The starting design is an antibody Fv set against an HPr family phosphocarrier protein from Niallia circulans.

Target: MSIYSSSRDKEERTRLIFKEFRINKSTGFARAAVELVRVSCKFNSVISLGYHGKTVNLNSHDSPDTILKVMILEIESESPFLISVHGMDEQNALNDITFRLRKFS

Starting design: VH: QVQLQETGGGLVQPGASMKLSCKASGFKLDWYIIYWVRQRPGQGLEWVAWINSMFNAIDYNDKVKGRATITRDTSSNTAYLQMSSLTSEDTAVYYCARGVSPMDYWGQGTTVTVSS VL: DIVLTQTPLTLPVSPGQRATISCRASQSVNDGVDDYLQWYQQKPGQPPKLLVYWASRLESGVPARFSGSGSGTDFTLTIHPVEPEDFATYFCQQNYTYPITFGGGTKLEIK

Everything said here about structure and binding is a computer prediction, not a measurement. Numbering runs sequentially along each chain. Antibody residues are marked heavy or light, and all others are the target's.

The heavy chain lies across the target's strands, with heavy Trp50 on Phe18, heavy Met54 and Phe55 around Gly50 and Leu82, and heavy Ser101 hydrogen-bonded to Glu20. Light Asp31 and Asp34 form salt bridges with Lys19. Each design is made from, and compared with, the best so far, called the incumbent.

Problem. Light Asn95 in CDR-L3 grazes Ser2 and Ile3, while light Thr97 has no steady contact. What follows from swapping light Asn95 to Asp and light Thr97 to Ile?

Solution. The design is much less likely to bind, by the model, and cannot be placed reliably. Neither swap can be blamed individually.

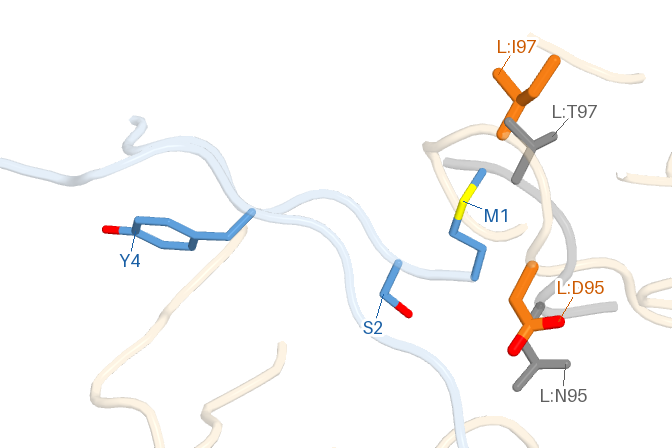
Light Asn95 to Asp and light Thr97 to Ile near Met1, Ser2 and Tyr4, with old side chains gray, new ones orange and target residues blue. In every panel, a dashed line is a polar contact in that particular model; some don't hold up in repeat predictions, and the text doesn't count them.

Problem. Heavy Ile58 in CDR-H2 makes no lasting contact with the target. How does heavy Ile58 to Ala fare?

Solution. Predicted binding becomes far less likely, and the pose is uncertain. Contacts do not explain this, though the isoleucine may support its loop.

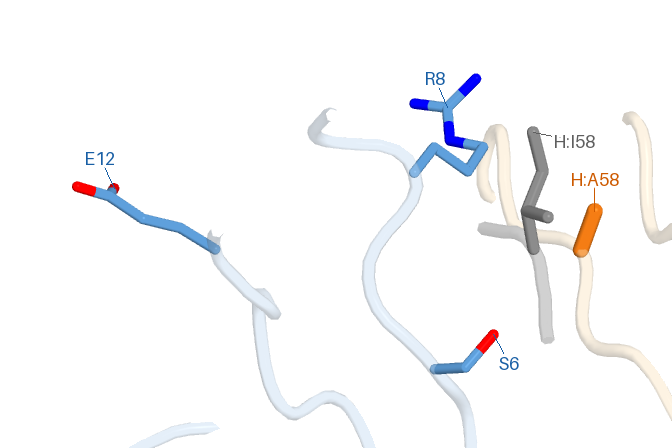
Heavy Ile58 to Ala, with Ser6, Arg8 and Glu12.

Problem. Heavy Ser101 in CDR-H3 hydrogen-bonds to Glu20 through both backbone and side chain. What does heavy Ser101 to Asp do?

Solution. The model finds binding much less likely and gives no dependable pose. A carboxylate beside Glu20 probably repels it.

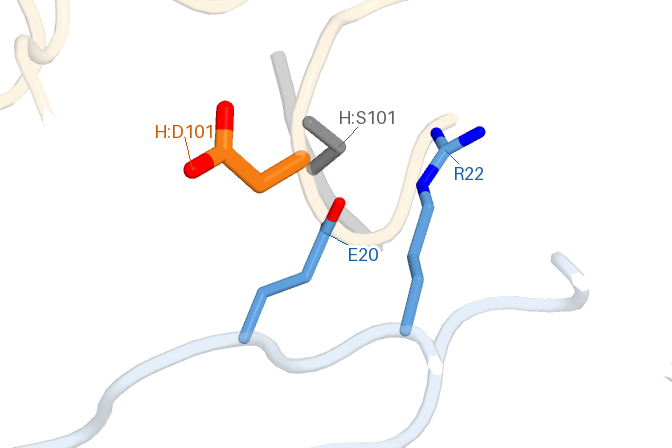
Heavy Ser101 to Asp, with Glu20 and Arg22.

Problem. Light Tyr53, a framework residue, just brushes Arg22. What comes of light Tyr53 to Ile?

Solution. Binding is about as likely as before, by the model, so the incumbent stays. The isoleucine has no steady contact, suggesting that the tyrosine's faint touch adds little.

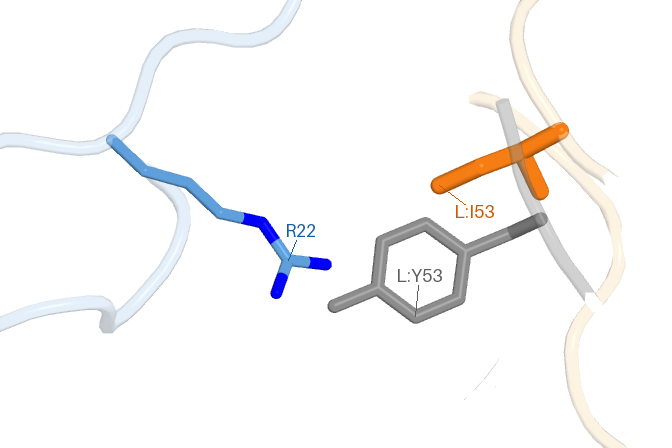
Light Tyr53 to Ile, with Arg22.

Problem. With the same tyrosine at the edge of Arg22, what comes of light Tyr53 to Trp?

Solution. This design is more likely to bind, by the model, and becomes the incumbent. The tryptophan rests against Arg22, and light Trp54 gains contact with Lys19. The broader ring probably offers the arginine a surface that tyrosine and isoleucine cannot.

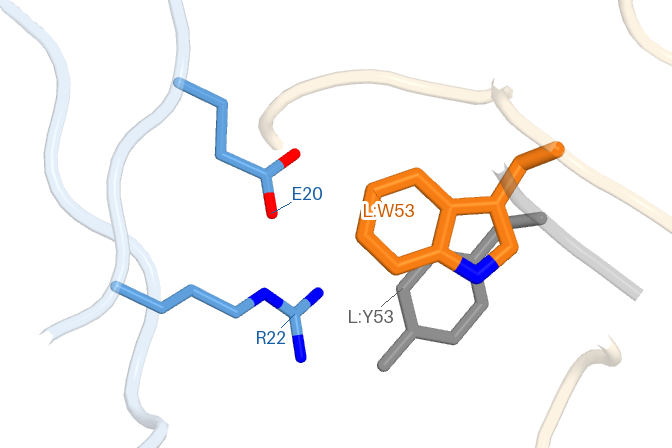
Light Tyr53 to Trp, with Glu20 and Arg22.

Problem. Heavy Phe55 in CDR-H2 covers Ser48, Leu49, Gly50, Thr55, Leu82 and Ser84. What is the effect of heavy Phe55 to Tyr?

Solution. The predicted chance of binding falls sharply. The tyrosine hydrogen-bonds to the backbone of Ser48, Gly50 and Leu82, but packs less widely, and heavy Met54 loses its backbone bond to Thr55. The new bonds apparently do not repay burying a hydroxyl and disturbing the fit.

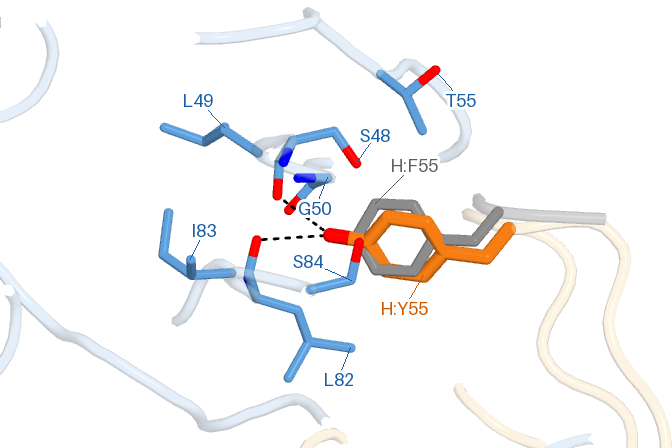
Heavy Phe55 to Tyr, with Ser48, Gly50, Thr55 and Leu82.

Problem. In the incumbent, heavy Ser101 lies against Glu20 and bonds to it through the backbone. How does heavy Ser101 to Gly compare?

Solution. The model sees little difference, and serine stays. Glycine only skims Ser2 and Glu20, and heavy Asp59 loses a salt bridge to Arg15. Losing the side chain seems easier to tolerate than adding negative charge.

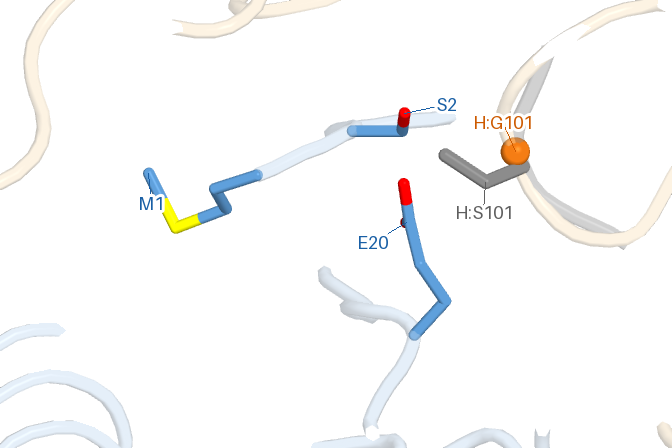
Heavy Ser101 to Gly, with Met1, Ser2 and Glu20.

Problem. Heavy Tyr35 in CDR-H1 has no steady contact, while heavy Phe55 covers the patch around Leu82. What happens with heavy Tyr35 to Asn plus heavy Phe55 to Ile?

Solution. Binding is far less likely, by the model, with no trustworthy pose. Isoleucine may cover the strands poorly, but the other swap could also matter.

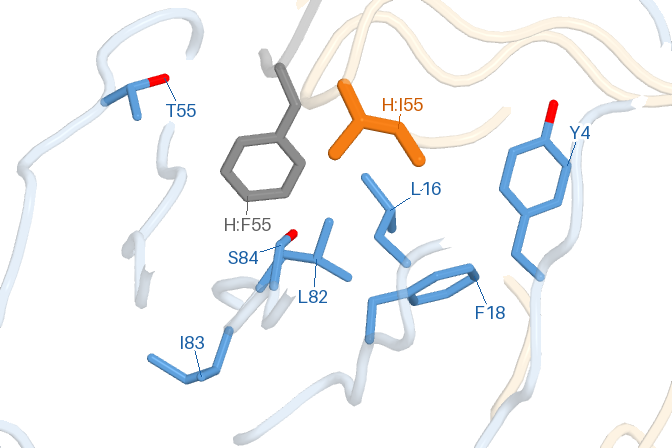
Heavy Phe55 to Ile, with Phe18, Thr55, Leu82 and Ser84.

Problem. Heavy Asp59 in CDR-H2 forms a salt bridge with Arg15, and light Tyr96 in CDR-L3 grazes Ile3. What about heavy Asp59 to Glu with light Tyr96 to Arg?

Solution. The predicted likelihood of binding holds level, and neither swap is kept. The glutamate retains the bridge and leans on Arg15, while the new arginine hydrogen-bonds to Gln91. Either acid appears able to serve Arg15.

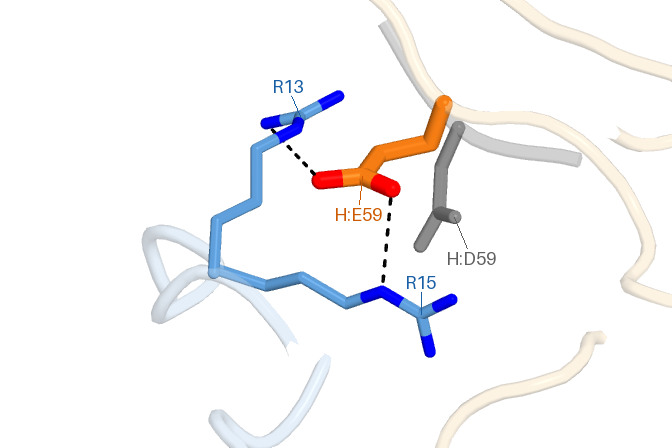
Heavy Asp59 to Glu, with Arg13 and Arg15.

Problem. Heavy Phe55 sits on the strands, and light Asp34 in CDR-L1 pairs with Lys19. How does heavy Phe55 to Ala with light Asp34 to Gly fare?

Solution. The model rates binding much less likely and cannot settle on a pose. Removing the ring, the charge or both could be responsible.

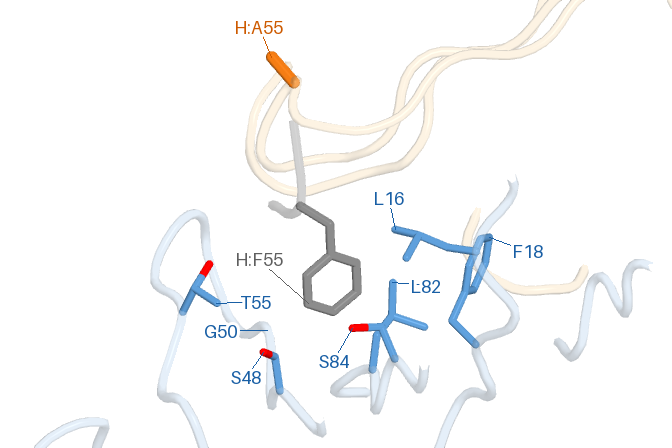
Heavy Phe55 to Ala laid onto the earlier design's pose, with Ser48, Gly50 and Leu82.

Problem. Heavy Phe55 contacts the Leu82 patch, and light Trp53 contacts Arg22. What results from heavy Phe55 to Thr and light Trp53 to Gln?

Solution. Again the design is far less likely to bind, by the model, and its placement is unclear. Both aromatic contact surfaces give way to smaller polar groups, so their costs cannot be separated.

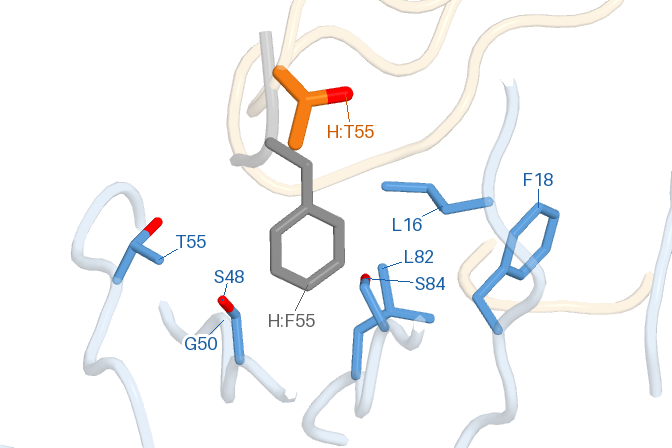
Heavy Phe55 to Thr, with Ser48, Gly50 and Leu82.

Problem. Heavy Asp30 in CDR-H1 brushes Gly53, and light Asn95 brushes Met1, Ser2 and Ile3. What do heavy Asp30 to Leu and light Asn95 to His do?

Solution. Together they make predicted binding much less likely. The leucine still only grazes Gly53, and the histidine hydrogen-bonds to Glu20. Heavy Phe55 loses Ser48 and light Trp54 loses Lys19, hinting at a shifted fit.

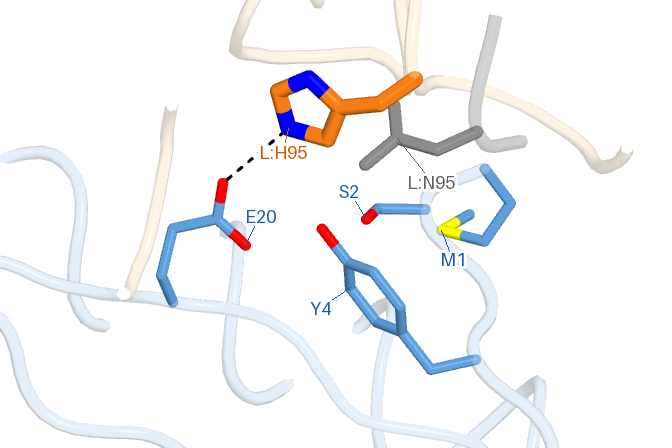
Light Asn95 to His, with Met1, Ser2, Tyr4 and Glu20.

Problem. Heavy Ser101 meets Glu20, and light Tyr98 in CDR-L3 lies against Ile3 and Arg15. How does heavy Ser101 to Asp do alongside light Tyr98 to Leu?

Solution. By the model, binding is far less likely. The aspartate keeps the backbone bond but puts its charge near Glu20, and the leucine trades Arg15 for Tyr4. Repulsion is a plausible cause, since the aspartate was also costly alone.

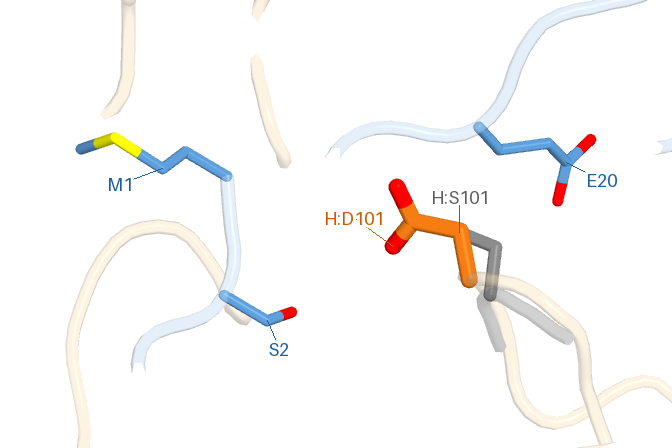
Heavy Ser101 to Asp, with Met1, Ser2 and Glu20.

Problem. Heavy Phe55 spans the strands, and heavy Pro102 in CDR-H3 just reaches Glu20. What follows from heavy Phe55 to Gln and heavy Pro102 to Arg?

Solution. The modelled chance of binding drops steeply, and no reliable pose emerges. A polar amide probably suits the ring's site poorly, though the arginine may contribute.

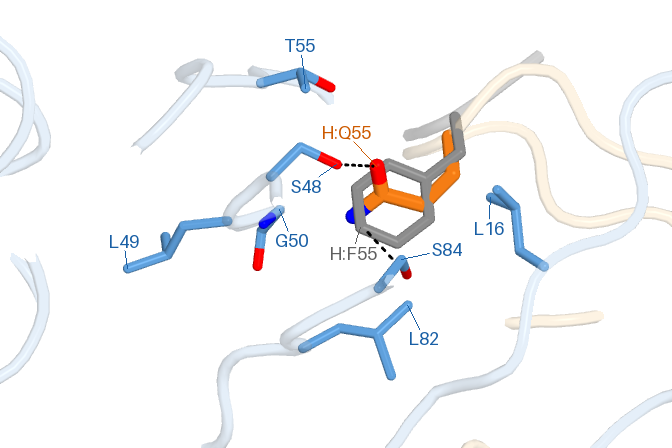
Heavy Phe55 to Gln, with Ser48, Gly50, Thr55 and Leu82.

Problem. Heavy Trp50 in CDR-H2 rests on Ile3 and Phe18, and heavy Ser101 on Glu20. What about heavy Trp50 to Leu with heavy Ser101 to Lys?

Solution. The pair is much less likely to bind, by the model. The leucine makes no steady contact, and the lysine ends up near the positive Arg22 instead of pairing with Glu20. Lost packing and repulsion may both count.

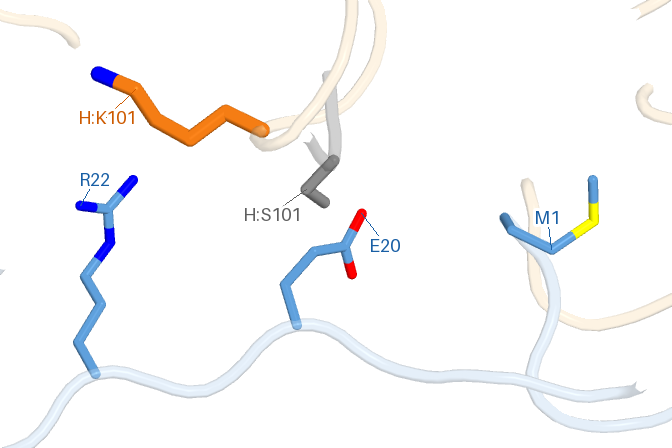
Heavy Ser101 to Lys, with Met1, Glu20 and Arg22.

Problem. Heavy Val100 in CDR-H3 touches Pro80 and Leu82. What does heavy Val100 to Thr change?

Solution. Predicted binding is about equally likely, and valine stays. The similarly shaped threonine keeps Pro80 and gives up Leu82 for a hydrogen bond to Glu20, seemingly an even trade.

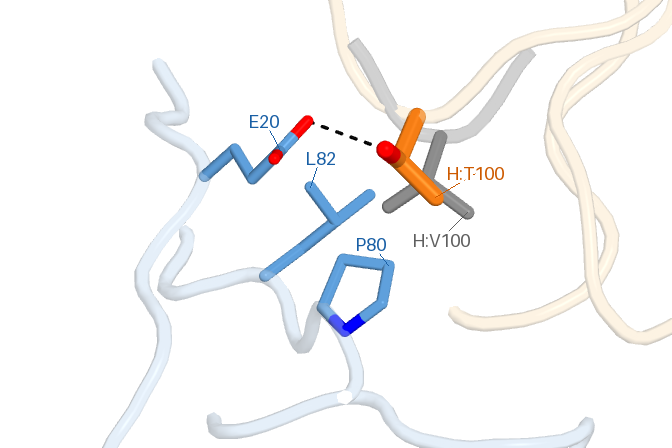
Heavy Val100 to Thr, with Glu20, Pro80 and Leu82.

Problem. Light Tyr36 in CDR-L1 lies against Met1 and Lys19. How does light Tyr36 to Leu fare?

Solution. The model puts it level with the incumbent, which stands. Leucine keeps only Met1, so the tyrosine's contact with Lys19 appears dispensable.

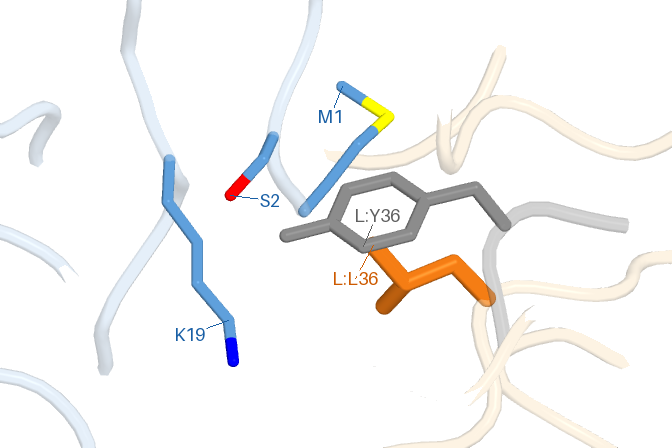
Light Tyr36 to Leu, with Met1, Ser2 and Lys19.

Problem. Heavy Pro102 grazes Glu20, and light Tyr36 contacts Met1 and Lys19. What results from heavy Pro102 to Val with light Tyr36 to Phe?

Solution. Binding is more likely, by the model, and both swaps are kept. The valine still only skims Glu20, while the phenylalanine meets Ser2 and Lys19. Heavy Trp50 gains Leu16, heavy Tyr60 makes a backbone bond to Arg15, and light Asp34 now also rests against Lys19. The interface may settle more snugly, but neither swap can be credited alone.

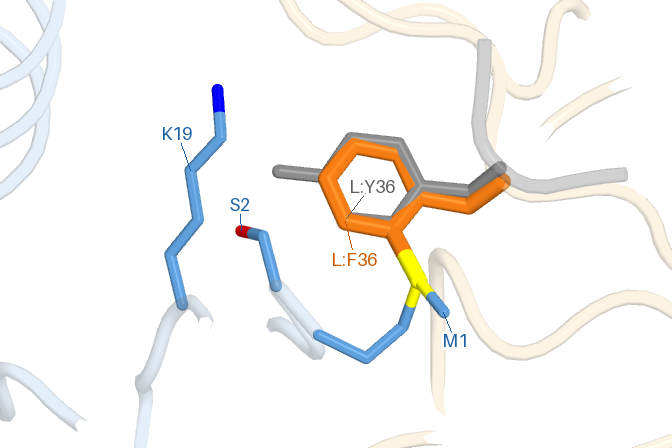
Light Tyr36 to Phe, with Met1, Ser2 and Lys19.

That design is the overall best, combining light Tyr53 to Trp, light Tyr36 to Phe and heavy Pro102 to Val. The model places it confidently and finds it far more likely to bind than the start.

Final design: VH: QVQLQETGGGLVQPGASMKLSCKASGFKLDWYIIYWVRQRPGQGLEWVAWINSMFNAIDYNDKVKGRATITRDTSSNTAYLQMSSLTSEDTAVYYCARGVSVMDYWGQGTTVTVSS VL: DIVLTQTPLTLPVSPGQRATISCRASQSVNDGVDDFLQWYQQKPGQPPKLLVWWASRLESGVPARFSGSGSGTDFTLTIHPVEPEDFATYFCQQNYTYPITFGGGTKLEIK

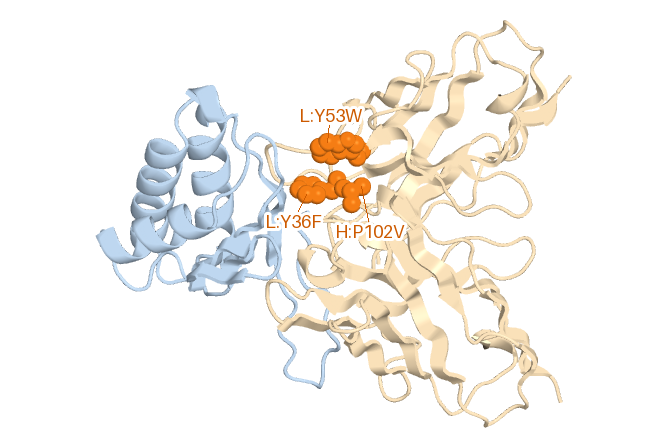
The whole final complex, with the target pale blue, the antibody pale orange and side chains that differ from the start as orange spheres.

For this target, the predictions favor hydrophobic cover over the strands: Phe at heavy 55 and Met at heavy 54 around Gly50 and Leu82, and Trp at heavy 50 on Leu16 and Phe18. Every design replacing heavy Phe55 fares far worse, though only Tyr is tried alone. At Arg22, they favor a broad Trp ring at light 53. Acids at light 31 and 34 meet Lys19, and one at heavy 59 meets Arg15. Beside Glu20, heavy 101 does best small and uncharged. Phe at light 36 and Val at heavy 102 are favored as a pair.

The predictions argue against a hydroxyl on the heavy 55 ring, charge at heavy 101 (especially Asp), and trimming heavy Ile58 to Ala, even though it has no steady hold on the target.